# Reshaping a nanobody against CheW

The target is CheW from a Leptospiraceae bacterium, an adaptor protein that couples chemotaxis receptors to the kinase CheA.

Target sequence: MRKICTFKVNETSFGIDVLKVLGVLFQTDVVRVPHANKSIQGVILHRGQILTVVDLRKKFEMPDRAPDQKPLHTIVKTKRGLVSFLVDEVGEIQDIQQNTRMEISKQVMGIDSFFVSHSYKINGVLLSIIDAEKIIDMKSELSM

Starting nanobody: EVQLVESGGGLVQAGGSLRLSCVASGITDDGVLMAWYRQPPGNERDWVATILLRYTSYADSVKGRFTVSRDNAKNTLYLQMNSLEPEDTATYYCWDRFDDIWGQGTLVTVSS

The site on CheW centres on two stretches of strand, Leu22 to Leu25 and Val90 to Ile93, with a short helix and the His46–Arg47 region nearby. Numbering is sequential along each chain and follows no antibody scheme.

All structures and effects on binding here come from computation, and none has been measured. Each round alters the best design so far, which we call the reference.

## Round 1: Asp30 to Pro

With Asp30 changed to Pro, the binder's predicted hold on CheW is much stronger. The starting design has no reliable docked position, and this variant does. Yet Pro30, in CDR1, makes no persistent contact with the target, so contacts do not explain the gain. Proline may stiffen the loop in a useful shape, or removing the charge may help. Pro30 is carried forward.

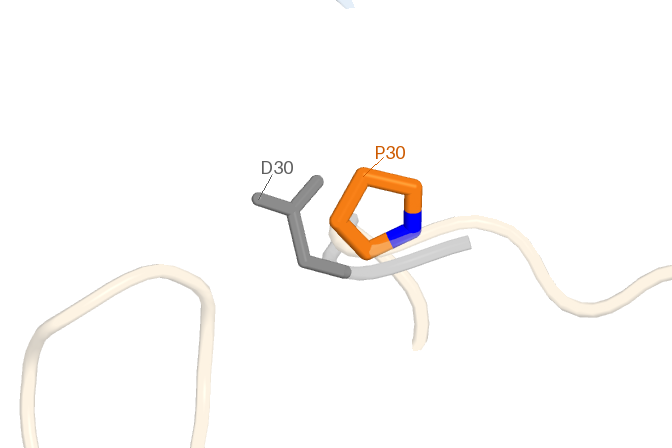
Asp30 to Pro, with the old side chain gray and the new one orange; target residues, blue in these close-ups, are too distant to appear here. These views use one predicted model apiece and draw its polar contacts as dashes; the text goes by what most predictions agree on, which may be fewer bonds.

## Round 2: Leu33 to Ala, Leu53 to Pro, Tyr55 to Phe

The computed outcome for Leu33 to Ala, Leu53 to Pro and Tyr55 to Phe is a large loss against the reference, and the variant cannot be placed with confidence. In the reference, CDR1's Leu33 hydrogen-bonds backbone to backbone with target Leu22. In CDR2, Leu53 rests on target Val24, while Tyr55 lies along target Val90, Gly91 and Glu92 and bonds to the Val90 backbone. The changes reduce hydrophobic bulk, constrain the backbone and remove a hydroxyl all at once, so none can be singled out.

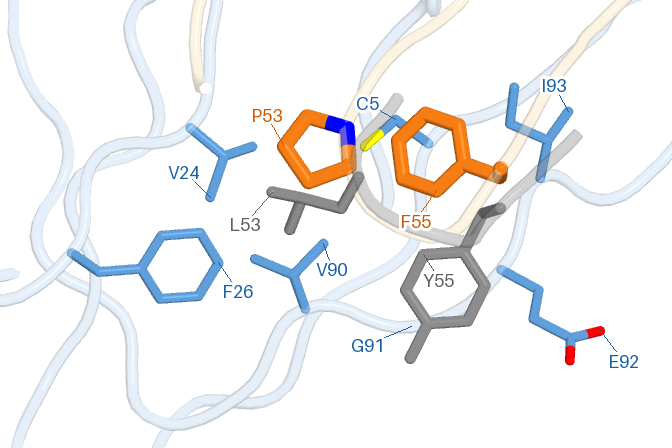
Tyr55 to Phe and Leu53 to Pro near target Val24, Phe26 and Val90 through Ile93.

## Round 3: Asp99 to Thr

Change Asp99 to Thr and the nanobody is predicted to bind far more weakly. Asp99, in CDR3, forms a salt bridge with target Arg47. Neutral threonine cannot replace that charge pairing, which probably explains why no convincing complex emerges.

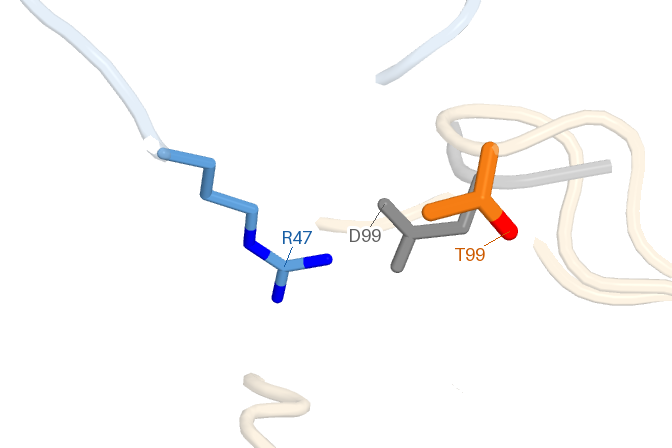
Asp99 to Thr beside target Arg47.

## Round 4: Thr28 to Gly, Leu52 to Asp, Leu53 to Gly

For Thr28 to Gly, Leu52 to Asp and Leu53 to Gly, predicted binding is sharply down, and the docking becomes uncertain. Thr28 in CDR1 only grazes target Arg47, but in CDR2 Leu52 covers target Gly23 and Val24, and Leu53 also meets Val24. A carboxylate and a glycine look like poor partners for this nonpolar patch, though added loop flexibility could also contribute.

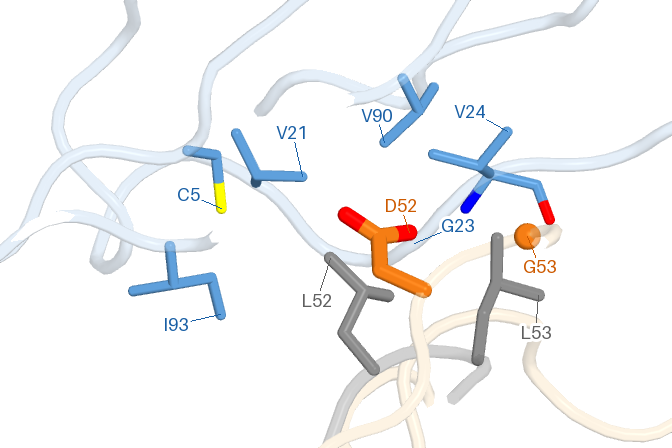
Leu52 to Asp and Leu53 to Gly, with target Val21, Gly23, Val24 and Val90.

## Round 5: Arg97 to Gly

In the Arg97 to Gly variant, the modelled grip on the target is much weaker, with no dependable placement. Arg97 in CDR3 hydrogen-bonds to the backbone of target Leu19 and leans on target Leu22. Glycine removes a possible repulsion from target Lys77, but the lost bonding and packing apparently matter more.

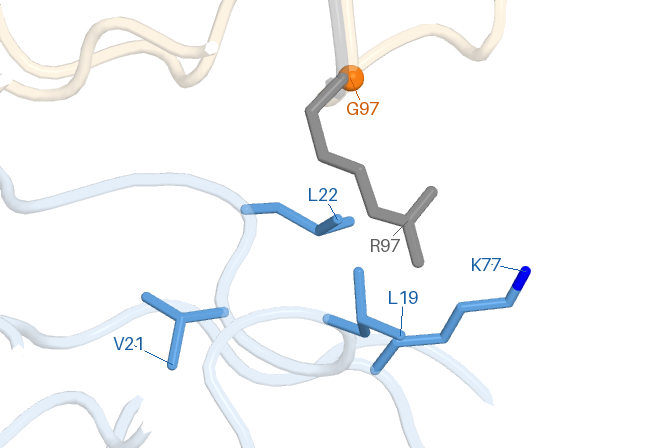
Arg97 to Gly among target Leu19, Val21, Leu22 and Lys77.

## Round 6: Gly31 to Asn, Tyr55 to Trp, Ser57 to Gly

Set against the reference, Gly31 to Asn, Tyr55 to Trp and Ser57 to Gly give a large predicted loss. Gly31 in CDR1 shares a main-chain hydrogen bond with target Val24. In CDR2, Tyr55 covers target Val90 through Glu92, and Ser57 touches target Ile93. The variant has no trustworthy docked structure, and either added bulk or the missing serine could be responsible.

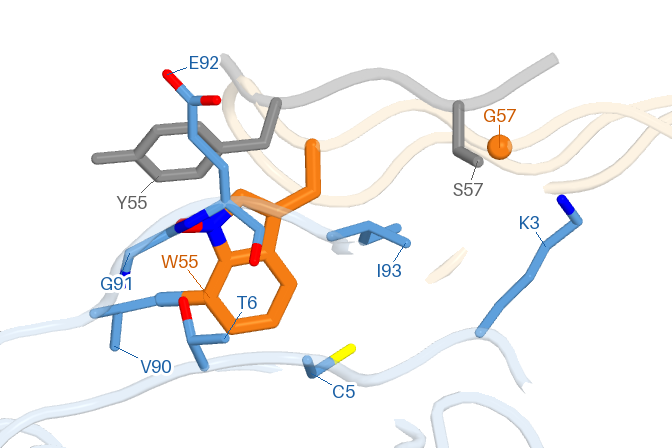
Tyr55 to Trp and Ser57 to Gly, with target Lys3 and Val90 through Ile93.

## Round 7: Ile27 to Tyr, Gly31 to Leu, Tyr58 to Phe

Change Ile27 to Tyr, Gly31 to Leu and Tyr58 to Phe, and we expect a much weaker binder, whose position on CheW is unresolved. Ile27 in CDR1 merely brushes target Arg47, as Tyr58 in CDR2 brushes target Lys3. Suspicion falls on the leucine introduced where the binder's backbone bonds to target Val24, but this round does not isolate it.

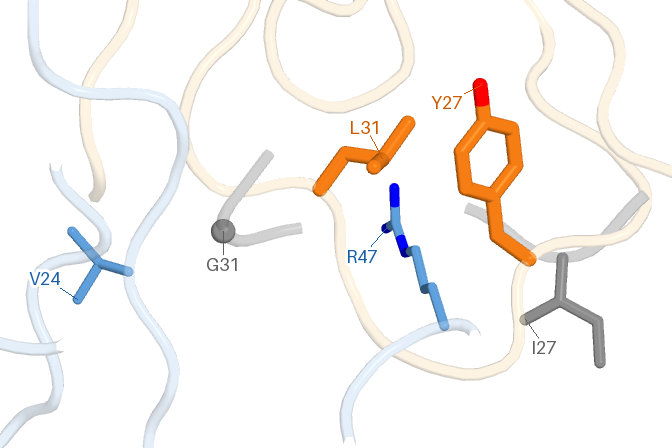
Gly31 to Leu and Ile27 to Tyr near target Val24 and Arg47.

## Round 8: Arg97 to Glu

The call for Arg97 to Glu is that computed binding falls steeply, leaving no reliable complex. Charge reversal might seem attractive beside target Lys77. But glutamate is shorter than arginine and cannot donate hydrogen bonds to backbone carbonyls, so it probably forfeits the link to target Leu19 and some packing against Leu22.

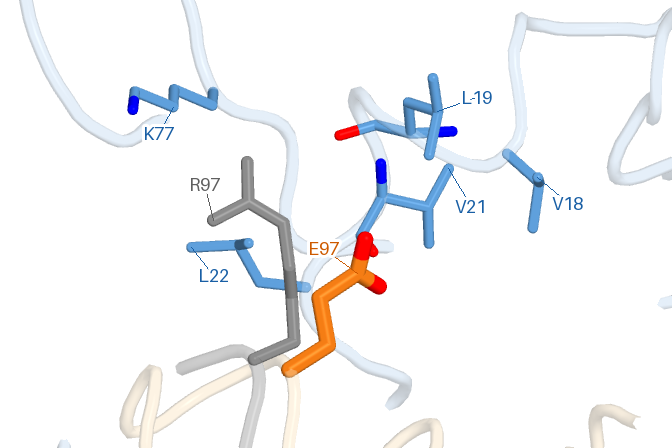
Arg97 to Glu, with target Val18, Leu19, Val21, Leu22 and Lys77.

## Round 9: Val32 to Thr

With Val32 changed to Thr, the binder's predicted hold is stronger. Val32 in CDR1 has only glancing contact with target Leu22, Gly23 and Arg47. Threonine keeps the branched shape but offers a hydroxyl, and it hydrogen-bonds to Arg47, a plausible source of the gain. Thr32 joins Pro30 in the reference.

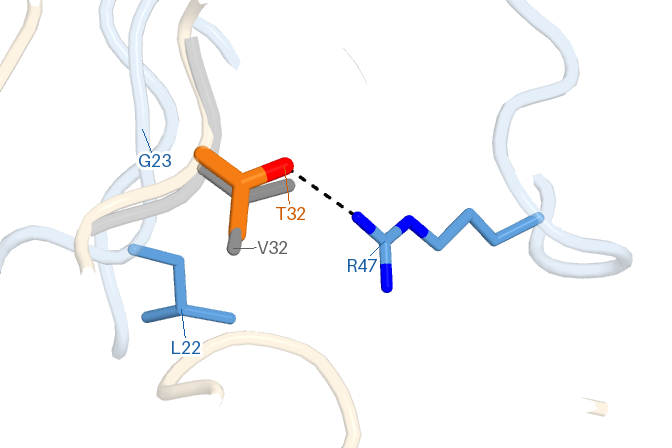
Val32 to Thr beside target Leu22, Gly23 and Arg47.

## Round 10: Gly31 to Val

The modelled result for Gly31 to Val, compared with the new reference, is a large loss, and the binder no longer docks convincingly. This time the change at position 31 stands alone. Glycine's backbone bonds to that of target Val24, and a branched side chain probably obstructs this close approach or disfavors the conformation it needs.

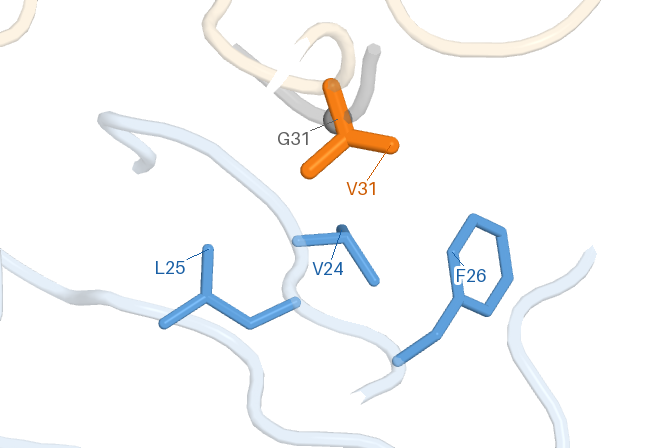
Gly31 to Val against target Val24, Leu25 and Phe26.

## Round 11: Leu53 to Glu

Switch Leu53 to Glu and the nanobody ends up a far weaker binder in the prediction, without a well-defined position. In the reference, Leu53 nestles against target Val24 and Phe26. A carboxylate there would have to shed water for nonpolar neighbours, which is likely costly.

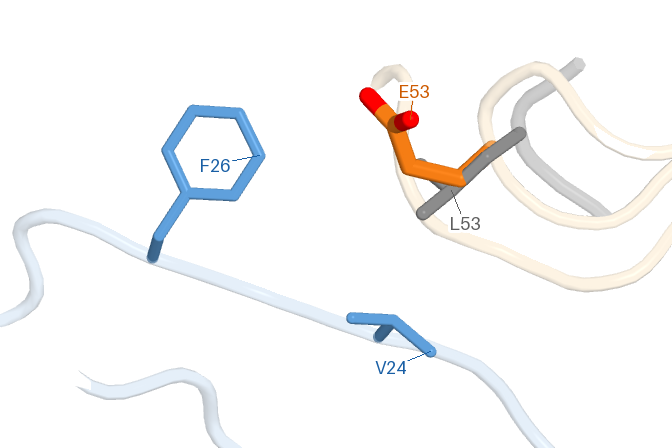
Leu53 to Glu beside target Val24 and Phe26.

## Round 12: Leu53 to Ala

For Leu53 to Ala, expected binding is down by a wide margin. The complex is still modelled, but alanine makes no lasting contact where leucine meets target Val24 and Phe26. New packing between binder Leu52 and target Val21 does not compensate. Avoiding charge is apparently not enough at position 53, where the side chain also needs reach.

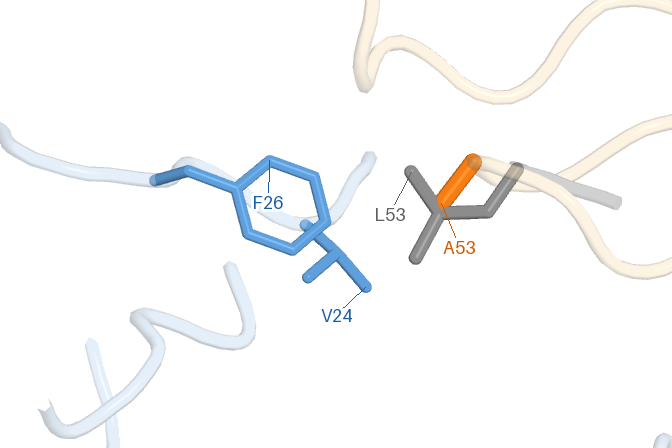
Leu53 to Ala beside target Val24 and Phe26.

## Round 13: Asp29 to Met

In the Asp29 to Met variant, the computed hold on CheW is much weaker. Asp29 in CDR1 touches and hydrogen-bonds to target His46 and forms a salt bridge with Arg47, whereas methionine lies against target Leu25. Binder Ile27 gains packing on Arg47, and binder Lys63 is no longer near the like charge of target Lys3, but binder Leu53 loses target Phe26. Trading polar contacts for a long hydrophobic side chain seems to shift the interface unfavorably.

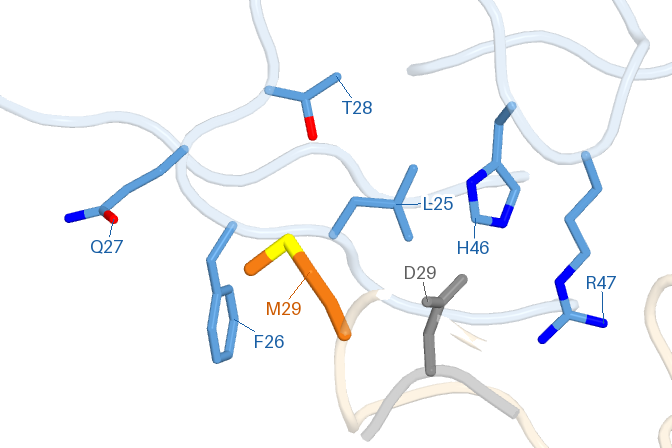
Asp29 to Met, with target Leu25, Phe26, His46 and Arg47.

## Round 14: Asp29 to Asn, Tyr55 to Ala, Asp96 to Glu

The predicted outcome for Asp29 to Asn, Tyr55 to Ala and Asp96 to Glu is a gain over the reference. Both aspartates give up salt bridges with target Arg47. Asn29 also leaves target His46 and only skims Val24 and Leu25, while Glu96 in CDR3 has no consistent partner. Ala55 loses tyrosine's bond to the target Val90 backbone and sits against Glu92 and Ile93.

Elsewhere, binder Thr32 loses its bond to Arg47, and binder Leu52 and Phe98 come away from target Val24 and Leu82, respectively. In return, binder Arg97 adds hydrogen bonds to the backbones of target Val18 and Val21 and packs against Val21. A better-seated Arg97 may outweigh the losses, though no individual change can take the credit. All three are carried forward.

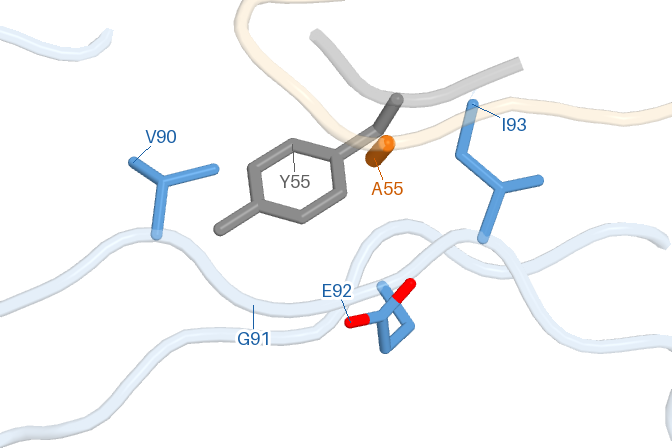
Tyr55 to Ala along target Val90, Gly91, Glu92 and Ile93.

## Round 15: Arg97 to Tyr

Change Arg97 to Tyr and the design is predicted to bind much more weakly, with no secure placement. Arginine now bonds to the backbones of target Val18, Leu19 and Val21 while lying against Val21 and Leu22. Tyrosine supplies bulk, but its rigid ring and lone hydroxyl are unlikely to reproduce that network.

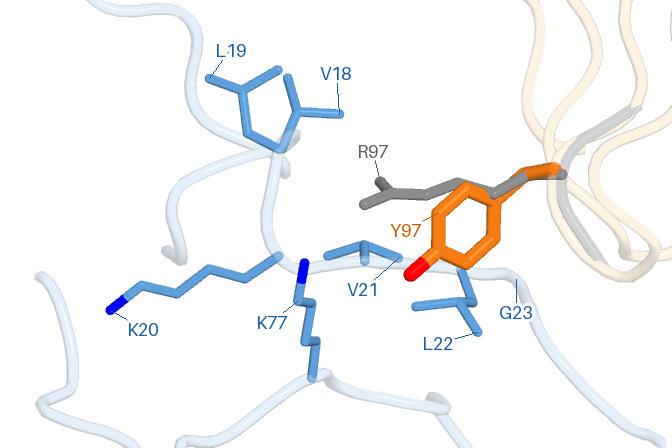
Arg97 to Tyr, laid onto the reference pose, with target Val18 through Gly23 and Lys77.

## Round 16: Leu52 to Tyr

The call for Leu52 to Tyr is a steep drop in modelled binding, and the docking is unreliable. Leu52 fits against target Gly23, where the absence of a side chain lets it approach the strand closely. An aromatic ring may be too large for that space.

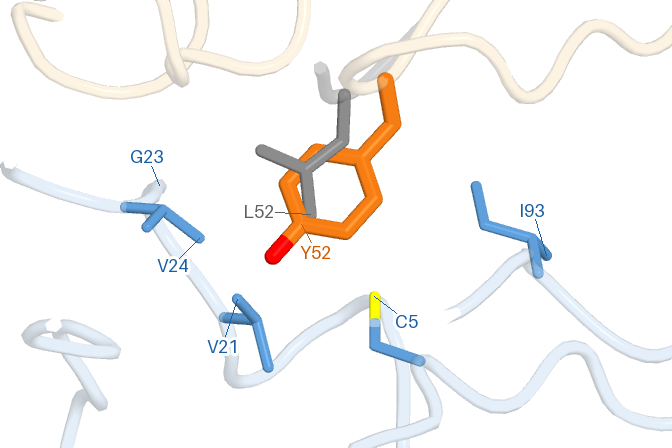
Leu52 to Tyr near target Val21, Gly23, Val24 and Ile93.

## Round 17: Gly31 to Ser

In the Gly31 to Ser variant, the predicted grip is much weaker, although the backbone bond to target Val24 survives. Binder Thr32 gains a bond to the target Leu22 backbone, binder Leu52 regains target Val24, and binder Glu96 pairs with target Arg47. Binder Asp60 also escapes the like charge of target Asp95. Against this, binder Arg97 and Phe98 lose packing on target Val21 and Gly23, respectively. These mixed shifts do not readily explain so large a loss, but even a small side chain may strain the loop here.

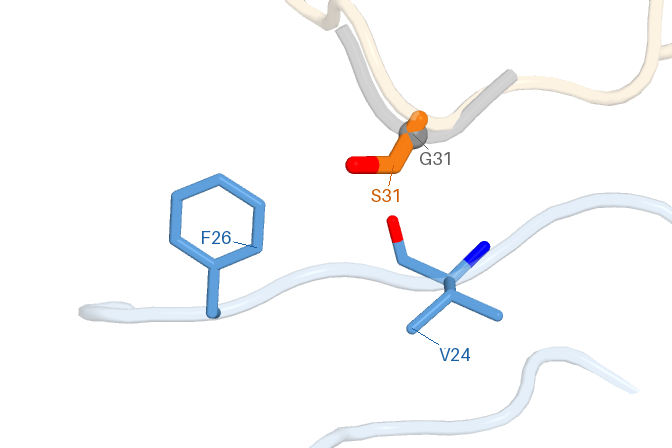
Gly31 to Ser beside target Val24 and Phe26.

## The resulting design and what CheW wants

The best design is the one from round 14, with predicted binding far stronger than at the start. It carries Asp29 to Asn, Asp30 to Pro, Val32 to Thr, Tyr55 to Ala and Asp96 to Glu.

Final sequence: EVQLVESGGGLVQAGGSLRLSCVASGITNPGTLMAWYRQPPGNERDWVATILLRATSYADSVKGRFTVSRDNAKNTLYLQMNSLEPEDTATYYCWERFDDIWGQGTLVTVSS

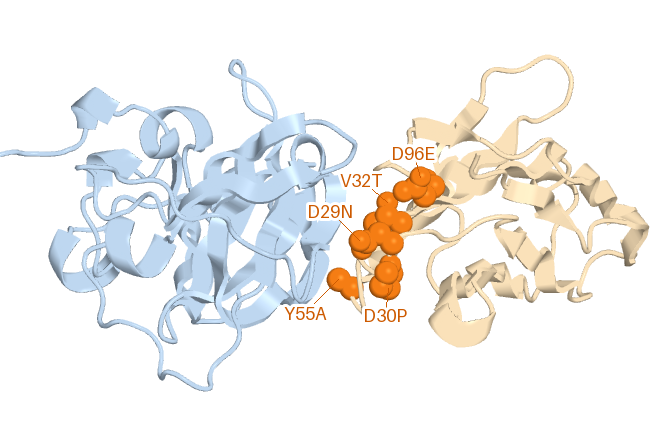
The whole final complex, with CheW pale blue, the nanobody pale orange and side chains that differ from the start as orange spheres.

The predictions favor a CDR1 that pairs with the target's backbone, through binder Gly31 to target Val24 and binder Leu33 to target Leu22. Glycine is preferred at 31, where even serine is costly, flanked by proline at 30 and threonine at 32. Position 29 accepts aspartate or, alongside other changes, asparagine, while methionine is disfavored.

In CDR2 they favor leucines at 52 and 53, covering target Gly23, Val24, Phe26 and Val90. Tyrosine at 52 is best avoided, as is shortening 53 or making it acidic. Position 55 can be small, at least in the final combination.

In CDR3 they favor arginine at 97 to bond with the target backbone around Val18 to Val21, despite nearby Lys77; glycine, glutamate and tyrosine all fare much worse. They also favor aspartate at 99, opposite target Arg47. Between these, binder Phe98 lies against target Leu22, Gly23, Leu25, His46, Arg47 and Ile75, which suggests a need for a large hydrophobic side chain, though no round tests it. The framework contacts, binder Trp47 on target Lys3 and binder Lys63 paired with target Asp95, are likewise untested.